User: A phenylalanine at the very end of the target chain marks this site on HydD, a [NiFe] hydrogenase maturation protease from Campylobacter.

Target sequence: MRVLILGVGNVMFADEGVGVHFVKMIENNFKFNSKEHNLKFVDGGTLANHLTPIMADSDYLIVVDCIDADGGQIGDVYFFDFEDMPKSINWSGSAHEVEMLQTIEMMDLVGDRPQTKIIGVIPRRIVPMSFELSDEIKKSTNLMEKIILKELSNLGFSYERIDDKGVQDMADEWKKEQF

Starting minibinder: MSEKERLENILDRFKSFLDWLERKVDAINGEFDFDLIYSQSKTFEELEAALDLISEKFPNNEDTQNAVQFFLDLIN

Modelled complex:
């Protein structure tokens, strides 16, 4: 089974980058092994139209992004199957999310959609040209890590922690590489 | 990286900033044409002029001022 962990969001907009940085953090901190399954971590950025071939080449997709939810609090983490998306969830607040939804729906229409789950977190701050993640978001990545490790273990992956960098370290490294 | 490629990269990031700003100030929709500003910002000089205009238009918005300064630092 081909498993894809896809981080999406604009890394230059503070908390909106958490999906990308979280996926990079997990890839950096852990070594995963399986006899029967492949695992890929991808920085999806905000260009959903470039992701269709990669997503179509997977059997099981986990998307990590910011969401909004009626009755939710800043930093709340949600984990759900795309088919069972709660009505209280608003995962279409930006152009990249609308494009991602359209891509997934198109794949579903042609029968190429992987099994798709969402790890979503409610952001505190989405502001331009900022690389600092809010304290609530940094704290929430601890629960998000437990969720992703449990899911990958249930899929038959073993894992070993090989580093202990935080999500902010990933954001800081991204900024240094670009600027 | 060529100067053309550097400018194009900066303009993509500038577009994202303008999209954010437009949503932020939706209540004054129609008085400030962000699509026109983007279309007219095709050189470093034009981009700097657009950034100055935005700074003057939104003097009390700290997030806007910080983003404007970020871009000015990139082009200067």
């Amino acid at each position: 089974m081909r498993v894809l962990i896809l981080g999406v969001g604009n890394v230059m907009f503070a908390d909106e980058g958490v999906g990308v940085h979280f996926v990079k953090m997990i890839e950096n901190n852990f070594k995963f092994n399986s006899k029967e399954h492949n695992l890929k971590f991808v920085d999806g950025g905000t260009l959903a139209n470039h992701l269709t071939p990669i997503m179509a080449d997977s059997d099981y997709l986990i998307v990590v992004d910011c969401i909004d939810a009626d009755g939710g609090q800043i930093g709340d983490v949600y984990f759900f199957d795309f088919e069972d998306m709660p009505k209280s969830i608003n995962w279409s607040g930006s152009a990249h999310e609308v494009e991602m939804l359209q891509t997934i729906e198109m794949m579903d229409l042609v029968g190429d959609r992987p099994q798709t789950k969402i790890i979503g977190v409610i952001p505190r701050r989405i502001v331009p040209m900022s690389f600092e993640l809010s304290d609530e978001i940094k704290k929430s990545t601890n629960l998000m890590e437990k969720i992703i490790l449990k899911e990958l273990s249930n899929l038959g992956f073993s894992y070993e922690r090989i580093d202990d960098k935080g999500v902010q370290d990933m954001a800081d490294e991204w900024k240094k590489e670009q600027f | 990286m060529s100067e053309k490629e550097r400018l194009e990269n900066i303009l993509d990031r500038f577009k994202s900033f303008l999209d954010w700003l437009e949503r932020k100030v939706d209540a004054i929709n129609g008085e400030f044409d962000f699509d026109l500003i983007y279309s007219q910002s095709k050189t470093f000089e034009e981009l700097e002029a657009a950034l100055d205009l935005i700074s003057e238009k939104f003097p009390n918005n700290e997030d806007t001022q910080n983003a404007v300064q970020f871009f000015l630092d990139l082009i200067n």

How do they meet?

Model: All structures and binding outcomes here are computed, not measured. On the binder's first helix, R13, S16, F17 and W20 face target residues including M12, F13 and P128. On its fourth, D63, A67, F70, F71 and L74 run from target V127 past M129 to the terminal F179. Each design is compared with the template, the best sequence so far.

User: Classify the S16M and A67R design as affinity-enhancing, affinity-reducing or neutral.

Model: Strongly affinity-reducing, by prediction. In the template, S16 touches target F13 and A67 rests against target P128 and M129. The variant has no reliable bound arrangement. Arginine may crowd the alanine's space, but either mutation could be responsible.

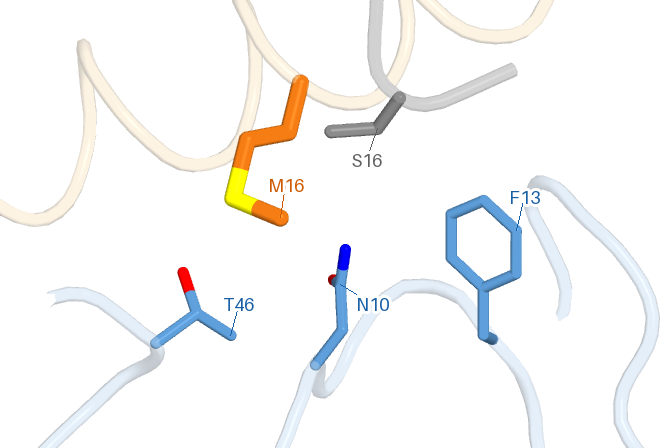
S16M near target N10, F13 and T46, with the old side chain gray, the new one orange and target residues blue. Throughout, dashed lines are the polar contacts of just the one model drawn; only those that persist from model to model count as bonds in the text.

User: Evaluate the effect of S16V with F70I on affinity.

Model: Predicted affinity decreases sharply. Binder F70 ordinarily lies among target M12, M129, F131 and F179, and this design cannot be placed with confidence. Isoleucine may lack the ring's reach, while valine at 16 is a mediocre helix former.

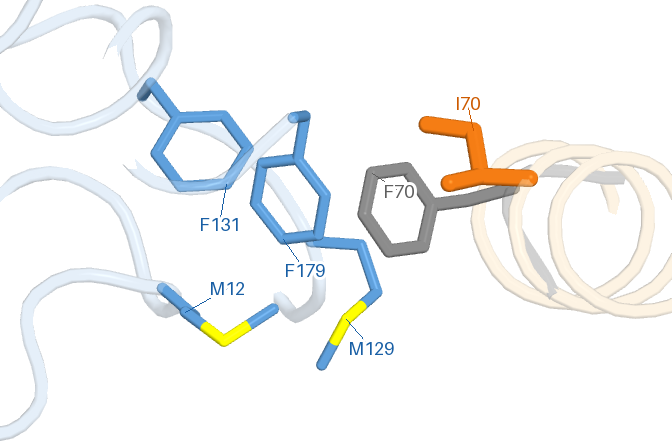
F70I laid onto the template's pose, with target M12, M129, F131 and F179.

User: What are R13V and A67E likely to do to binding?

Model: They are predicted to diminish it greatly. Binder R13 touches target M12 and hydrogen-bonds to target Q178, a bond valine's side chain cannot make. Glutamate at 67 would bring charge against nonpolar target P128 and M129, although the new contacts are too uncertain to describe.

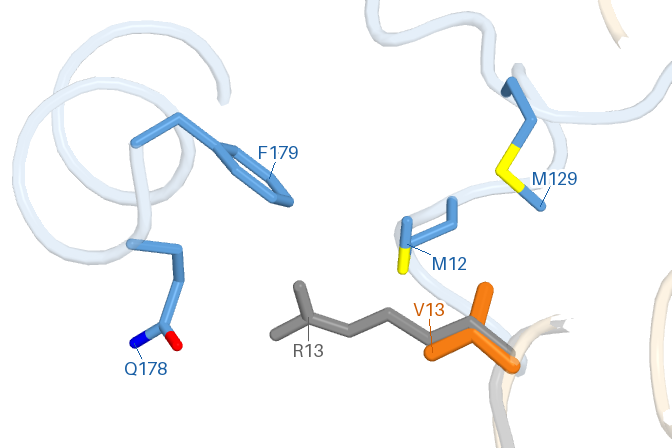
R13V superimposed on the template's pose, with target M12, M129, Q178 and F179.

User: Do D12F and S16E leave affinity intact?

Model: No, predicted affinity actually increases greatly, and this becomes the template. Binder E16 keeps serine's contact with target F13 and adds a hydrogen bond to target N10, plausibly because its longer side chain reaches the amide. Neither residue at binder position 12 touches the target steadily. Binder R13 gains target M129 and loses its bond to Q178. The new bond may explain the gain, but the mutations are not tested separately.

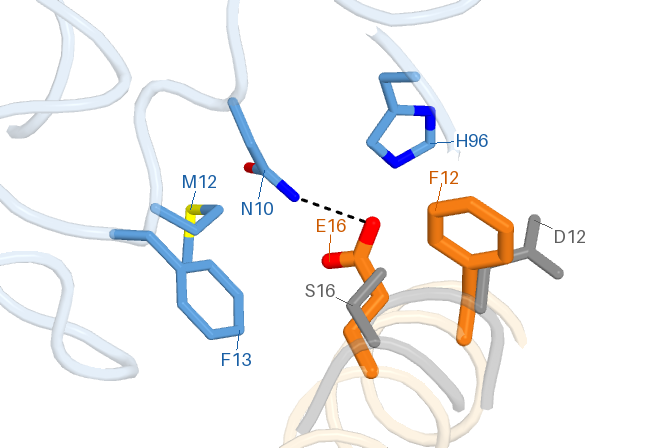
S16E and D12F with target N10, M12, F13 and H96.

User: How would you classify W20L with F70V: enhancing, reducing or neutral?

Model: Strongly reducing, in computed affinity. The template's W20 covers target F13 and P128, while its F70 occupies the patch around target M129. No dependable complex emerges with the smaller side chains, which probably cannot replace those broad aromatic surfaces.

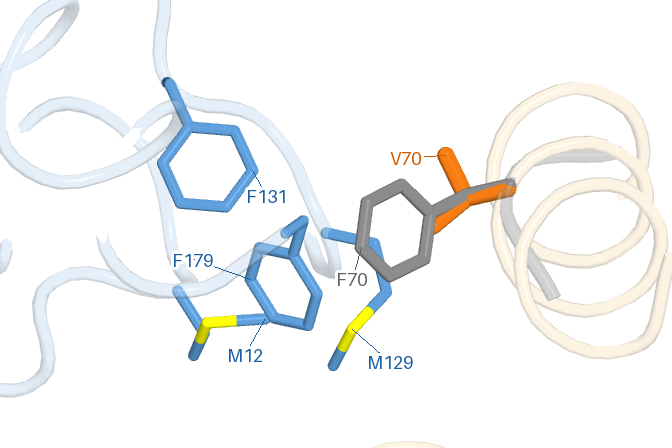
F70V laid onto the template's pose, beside target M12, M129, F131 and F179.

User: Evaluate R13V together with F17M.

Model: Modelled affinity decreases greatly. Binder V13 retains target M12 and M129 and adds F179, position 17 moves from target P128 to M129, and binder F70 loses target M12. Removing a ring from against the proline may matter, but the contacts do not clearly explain so large a drop.

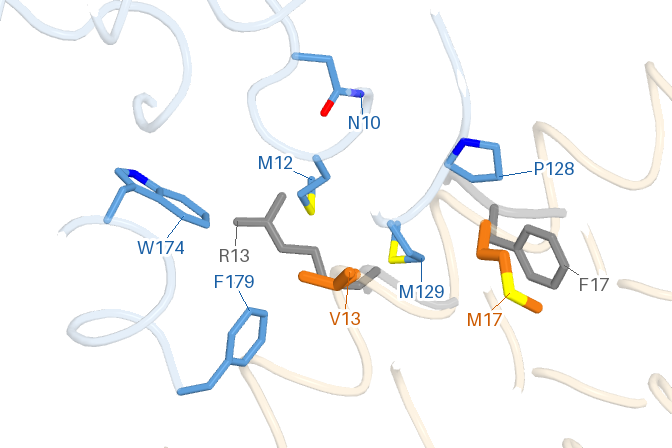
R13V and F17M with target N10, M12, P128, M129, W174 and F179.

User: What's F70P plus F71T likely to do?

Model: Severely diminish binding, the prediction says. Both binder phenylalanines lean on target M129 in the template, and without them the binder has no convincing placement. Proline also lacks a backbone amide hydrogen, so it may disrupt the fourth helix.

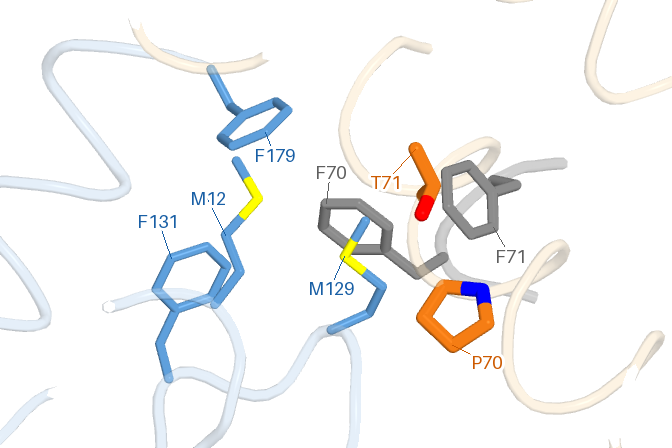
F70P and F71T with target M12, M129, F131 and F179.

User: Is affinity intact after R13A and N60D?

Model: It is actually predicted to rise greatly, making this the template. Binder A13 touches target M12 and F179, where arginine touches M12 and M129. Binder M1 now meets target F179, and binder R6 and N9 hydrogen-bond to the backbones of target F179 and Q178, respectively. Meanwhile, binder E16 loses target F13, and binder F70 loses target M12. Alanine may let the target's tail settle closer, though N60D could contribute from its loop despite having no steady contact before or after.

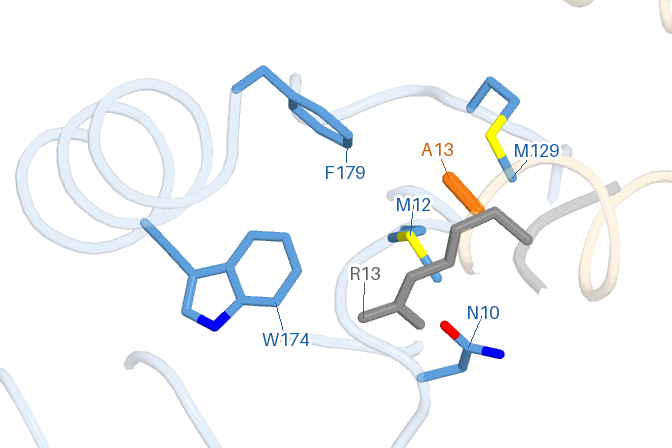
R13A with target N10, M12, M129, W174 and F179.

User: Classify the design carrying F12N and F70R.

Model: Affinity-reducing, as modelled. Binder F12 touches target M12 in this template, and asparagine gives that up. Binder R70 keeps target M129, adds S130 and hydrogen-bonds to the P128 backbone, but leaves F131 and F179. The new polar contact apparently cannot offset the lost nonpolar ones.

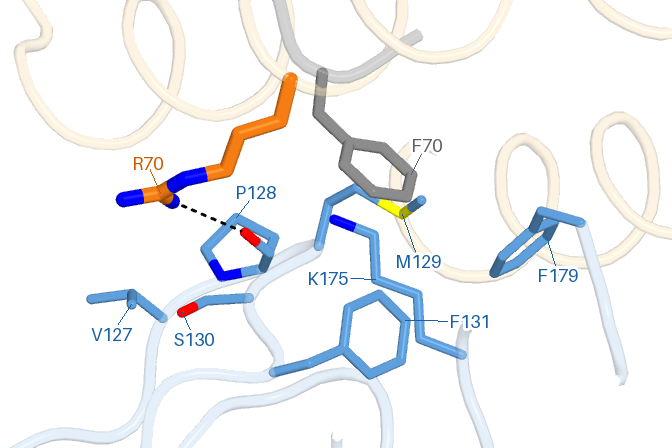
F70R with target P128, M129, S130, F131, F179 and their neighbours.

User: Evaluate the effect of M1S with L74F.

Model: Predicted affinity decreases. Binder M1 lies against target F179, whereas serine only grazes target E177. Binder position 74 touches target F179 with either side chain, and binder N9 no longer nestles against target Q178. A looser hold on the tail is a plausible cause.

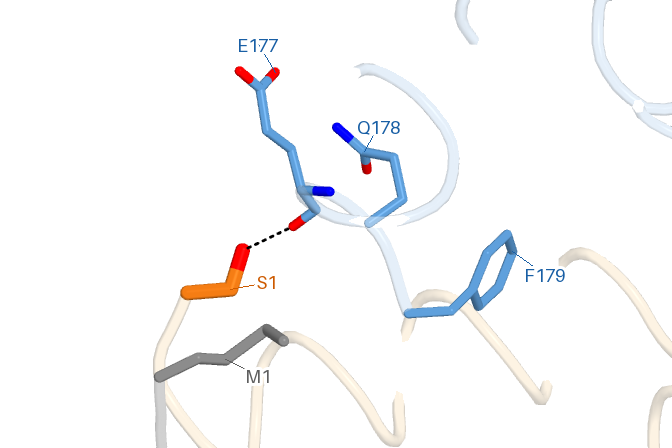
M1S with target E177, Q178 and F179.

User: What are N9F and F71W likely to do to binding?

Model: They are expected to diminish it greatly. Binder F9 trades asparagine's backbone bond at target Q178 for contact with target M12, W174 and F179, while binder position 71 stays on target M129. The binder shifts, and its M1, R6 and I10 all lose target F179. The added bulk may force a poorer fit.

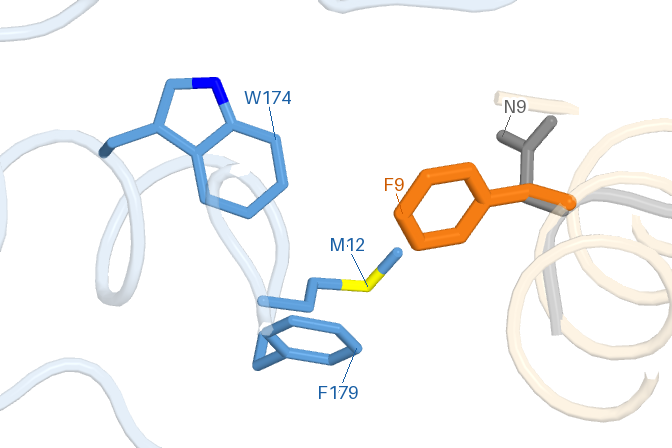
N9F with target M12, W174 and F179, the old binder laid onto the new pose.

User: Do M1K and A67W leave affinity intact?

Model: No, computed affinity drops steeply. Lysine replaces the methionine resting on target F179, and tryptophan replaces a mere methyl group against target P128 and M129. Crowding there seems likely, but there is no trustworthy bound structure to confirm it.

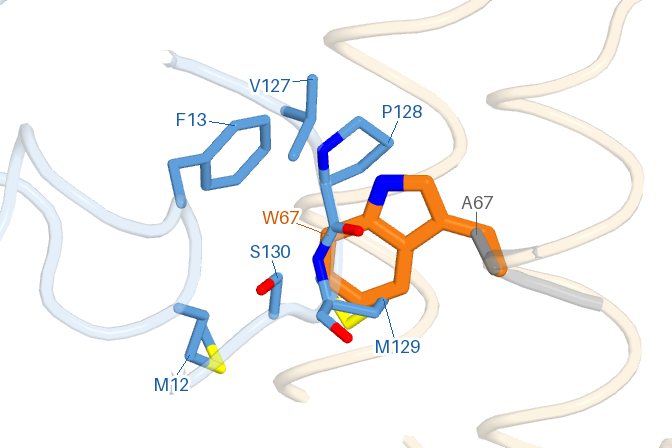
A67W placed on the template's pose, with target M12, F13 and V127 through S130.

User: Is A13L with E16Q enhancing, reducing or neutral?

Model: Reducing, for predicted affinity. Binder L13 adds target M129 to alanine's contacts, and binder Q16 preserves the hydrogen bond to target N10. Binder W20 gains target I126 and V127, but the tail loses its contact with binder M1 and its backbone bonds to binder R6 and N9. Leucine may be nudging the tail away.

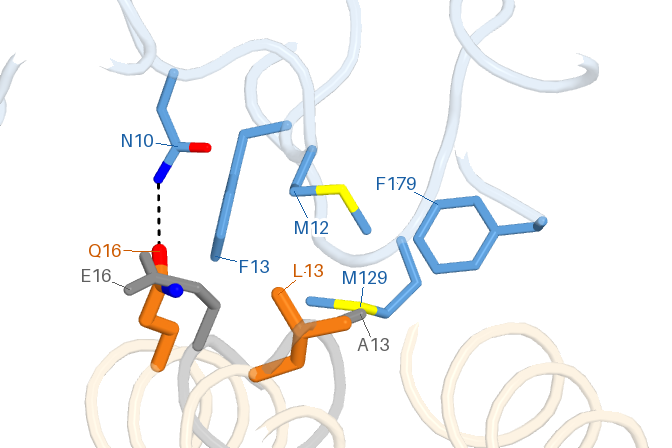
A13L and E16Q with target N10, M12, F13, M129 and F179.

User: Evaluate W20Y combined with F70I.

Model: Affinity is predicted to decrease. Like tryptophan, binder Y20 meets target F13 and P128. Binder I70 keeps target M129 but loses F131 and F179, suggesting that position 70 bears much of the cost, although tyrosine may share it.

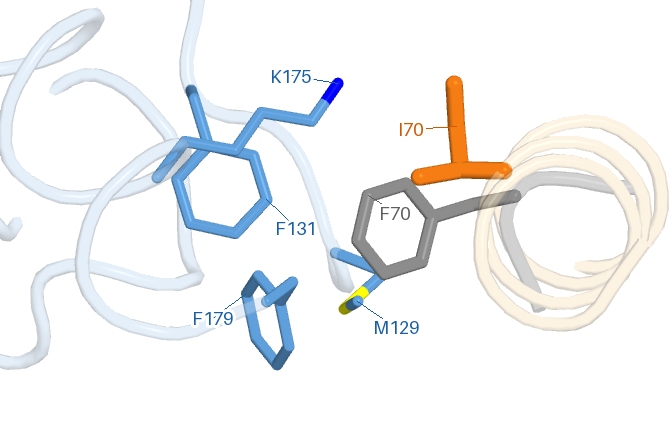
F70I with target M129, F131, K175 and F179.

User: What's the likely effect of I10W and A13F?

Model: Much weaker predicted binding. Binder position 10 still touches target F179, but the binder's new phenylalanine at 13 keeps only target M12. The tail also loses binder M1 and its hydrogen bonds to binder R6 and N9. As with leucine at 13, extra bulk seems to obstruct it.

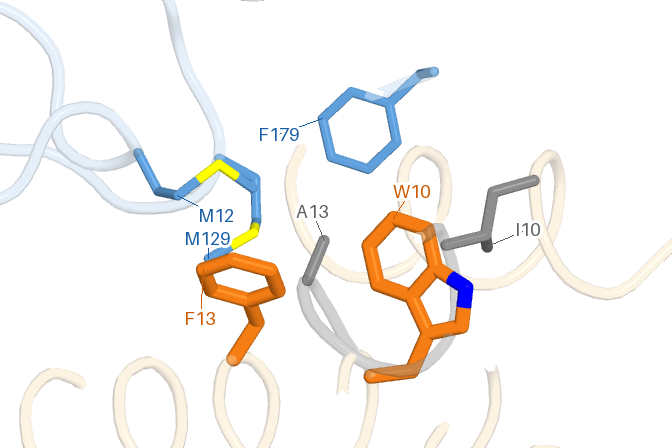
A13F and I10W with target M12, M129 and F179.

User: Does affinity stay intact with A13S and F70D?

Model: No, modelled affinity drops greatly. Binder S13 retains target M12 but loses F179, while binder D70 merely brushes target M129 and leaves F131 and F179. Polar side chains, especially a charged aspartate, probably suit this oily patch poorly.

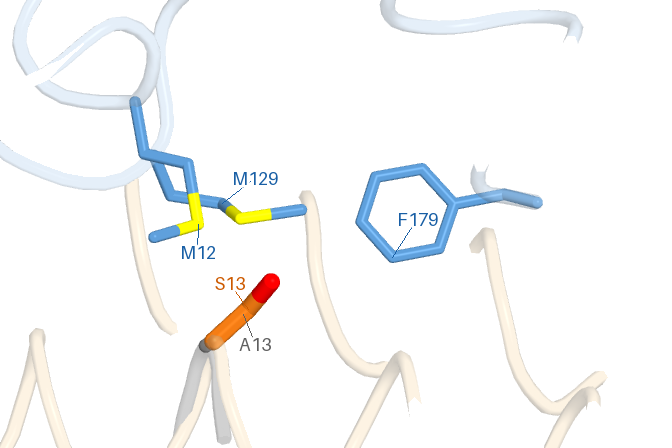
A13S with target M12, M129 and F179.

User: Classify W20Y paired with A67M.

Model: Strongly affinity-reducing, in the prediction. Both positions keep their partners, yet binder F17 loses target P128 and binder D63 loses target V127. Methionine may wedge the surfaces apart, which would fit the other designs that enlarge position 67.

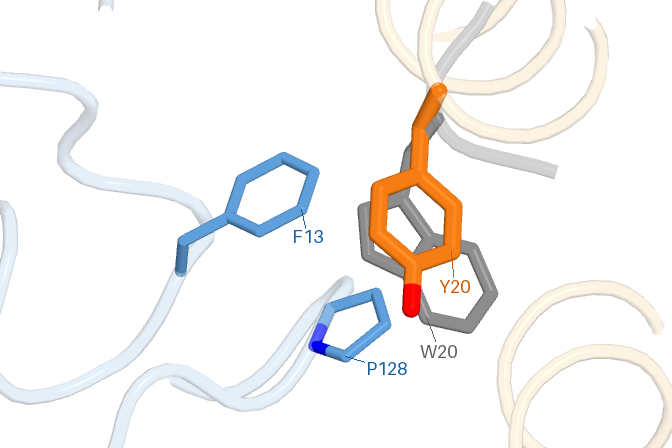
W20Y with target F13 and P128.

User: Evaluate the effect of N9R and I28E.

Model: There is no discernible effect on predicted affinity, so the template stays. Binder R9 keeps the backbone bond to target Q178 and adds one to E177, while binder M1 and R6 lose their hold on target F179. These changes may cancel. Binder position 28, in a loop, makes no lasting target contact either way.

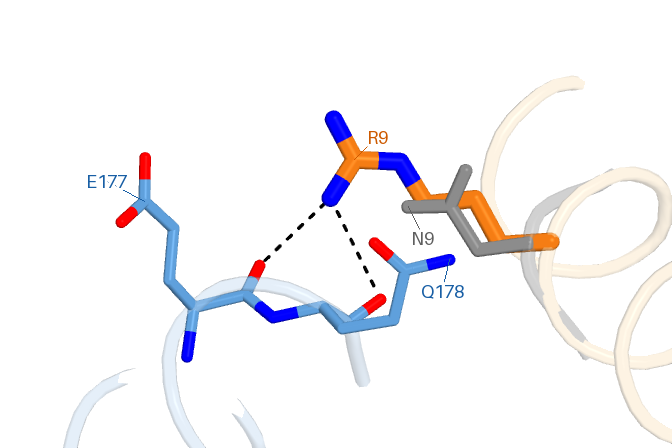
N9R with target E177 and Q178.

User: Which design is best overall?

Model: The one carrying D12F, R13A, S16E and N60D. It has a confidently modelled interface and is predicted to bind far better than the start.

Its sequence: MSEKERLENILFAFKEFLDWLERKVDAINGEFDFDLIYSQSKTFEELEAALDLISEKFPDNEDTQNAVQFFLDLIN

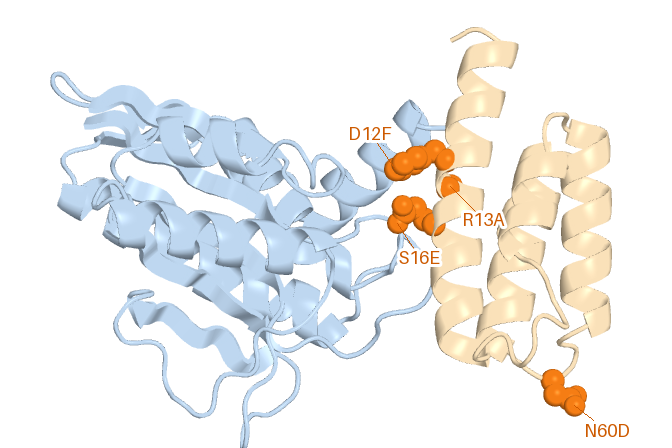
The whole final complex, with the target pale blue, the binder pale orange and side chains that differ from the start as orange spheres.

User: What does this target want from a binder?

Model: The predictions favor a nonpolar core with hydrogen bonds at its edges, though paired mutations make each individual preference an inference. Aromatic binder residues carry that core: F70 against target M129, F131 and F179, W20 against target F13 and P128, and F17 and F71 around target M129. Among them, alanine is favored at binder positions 13 and 67, apparently because it is both small and nonpolar.

At the edges, the favored design uses E16 to reach target N10, and R6 and N9 to donate hydrogen bonds to the tail's backbone. Its nonpolar M1, I10 and L74 gather around target F179, and its F12 covers target M12. The predictions argue against bulk or charge at 13 and 67, against removing the ring at 70, and against adding contacts at the expense of the hold on the target's tail.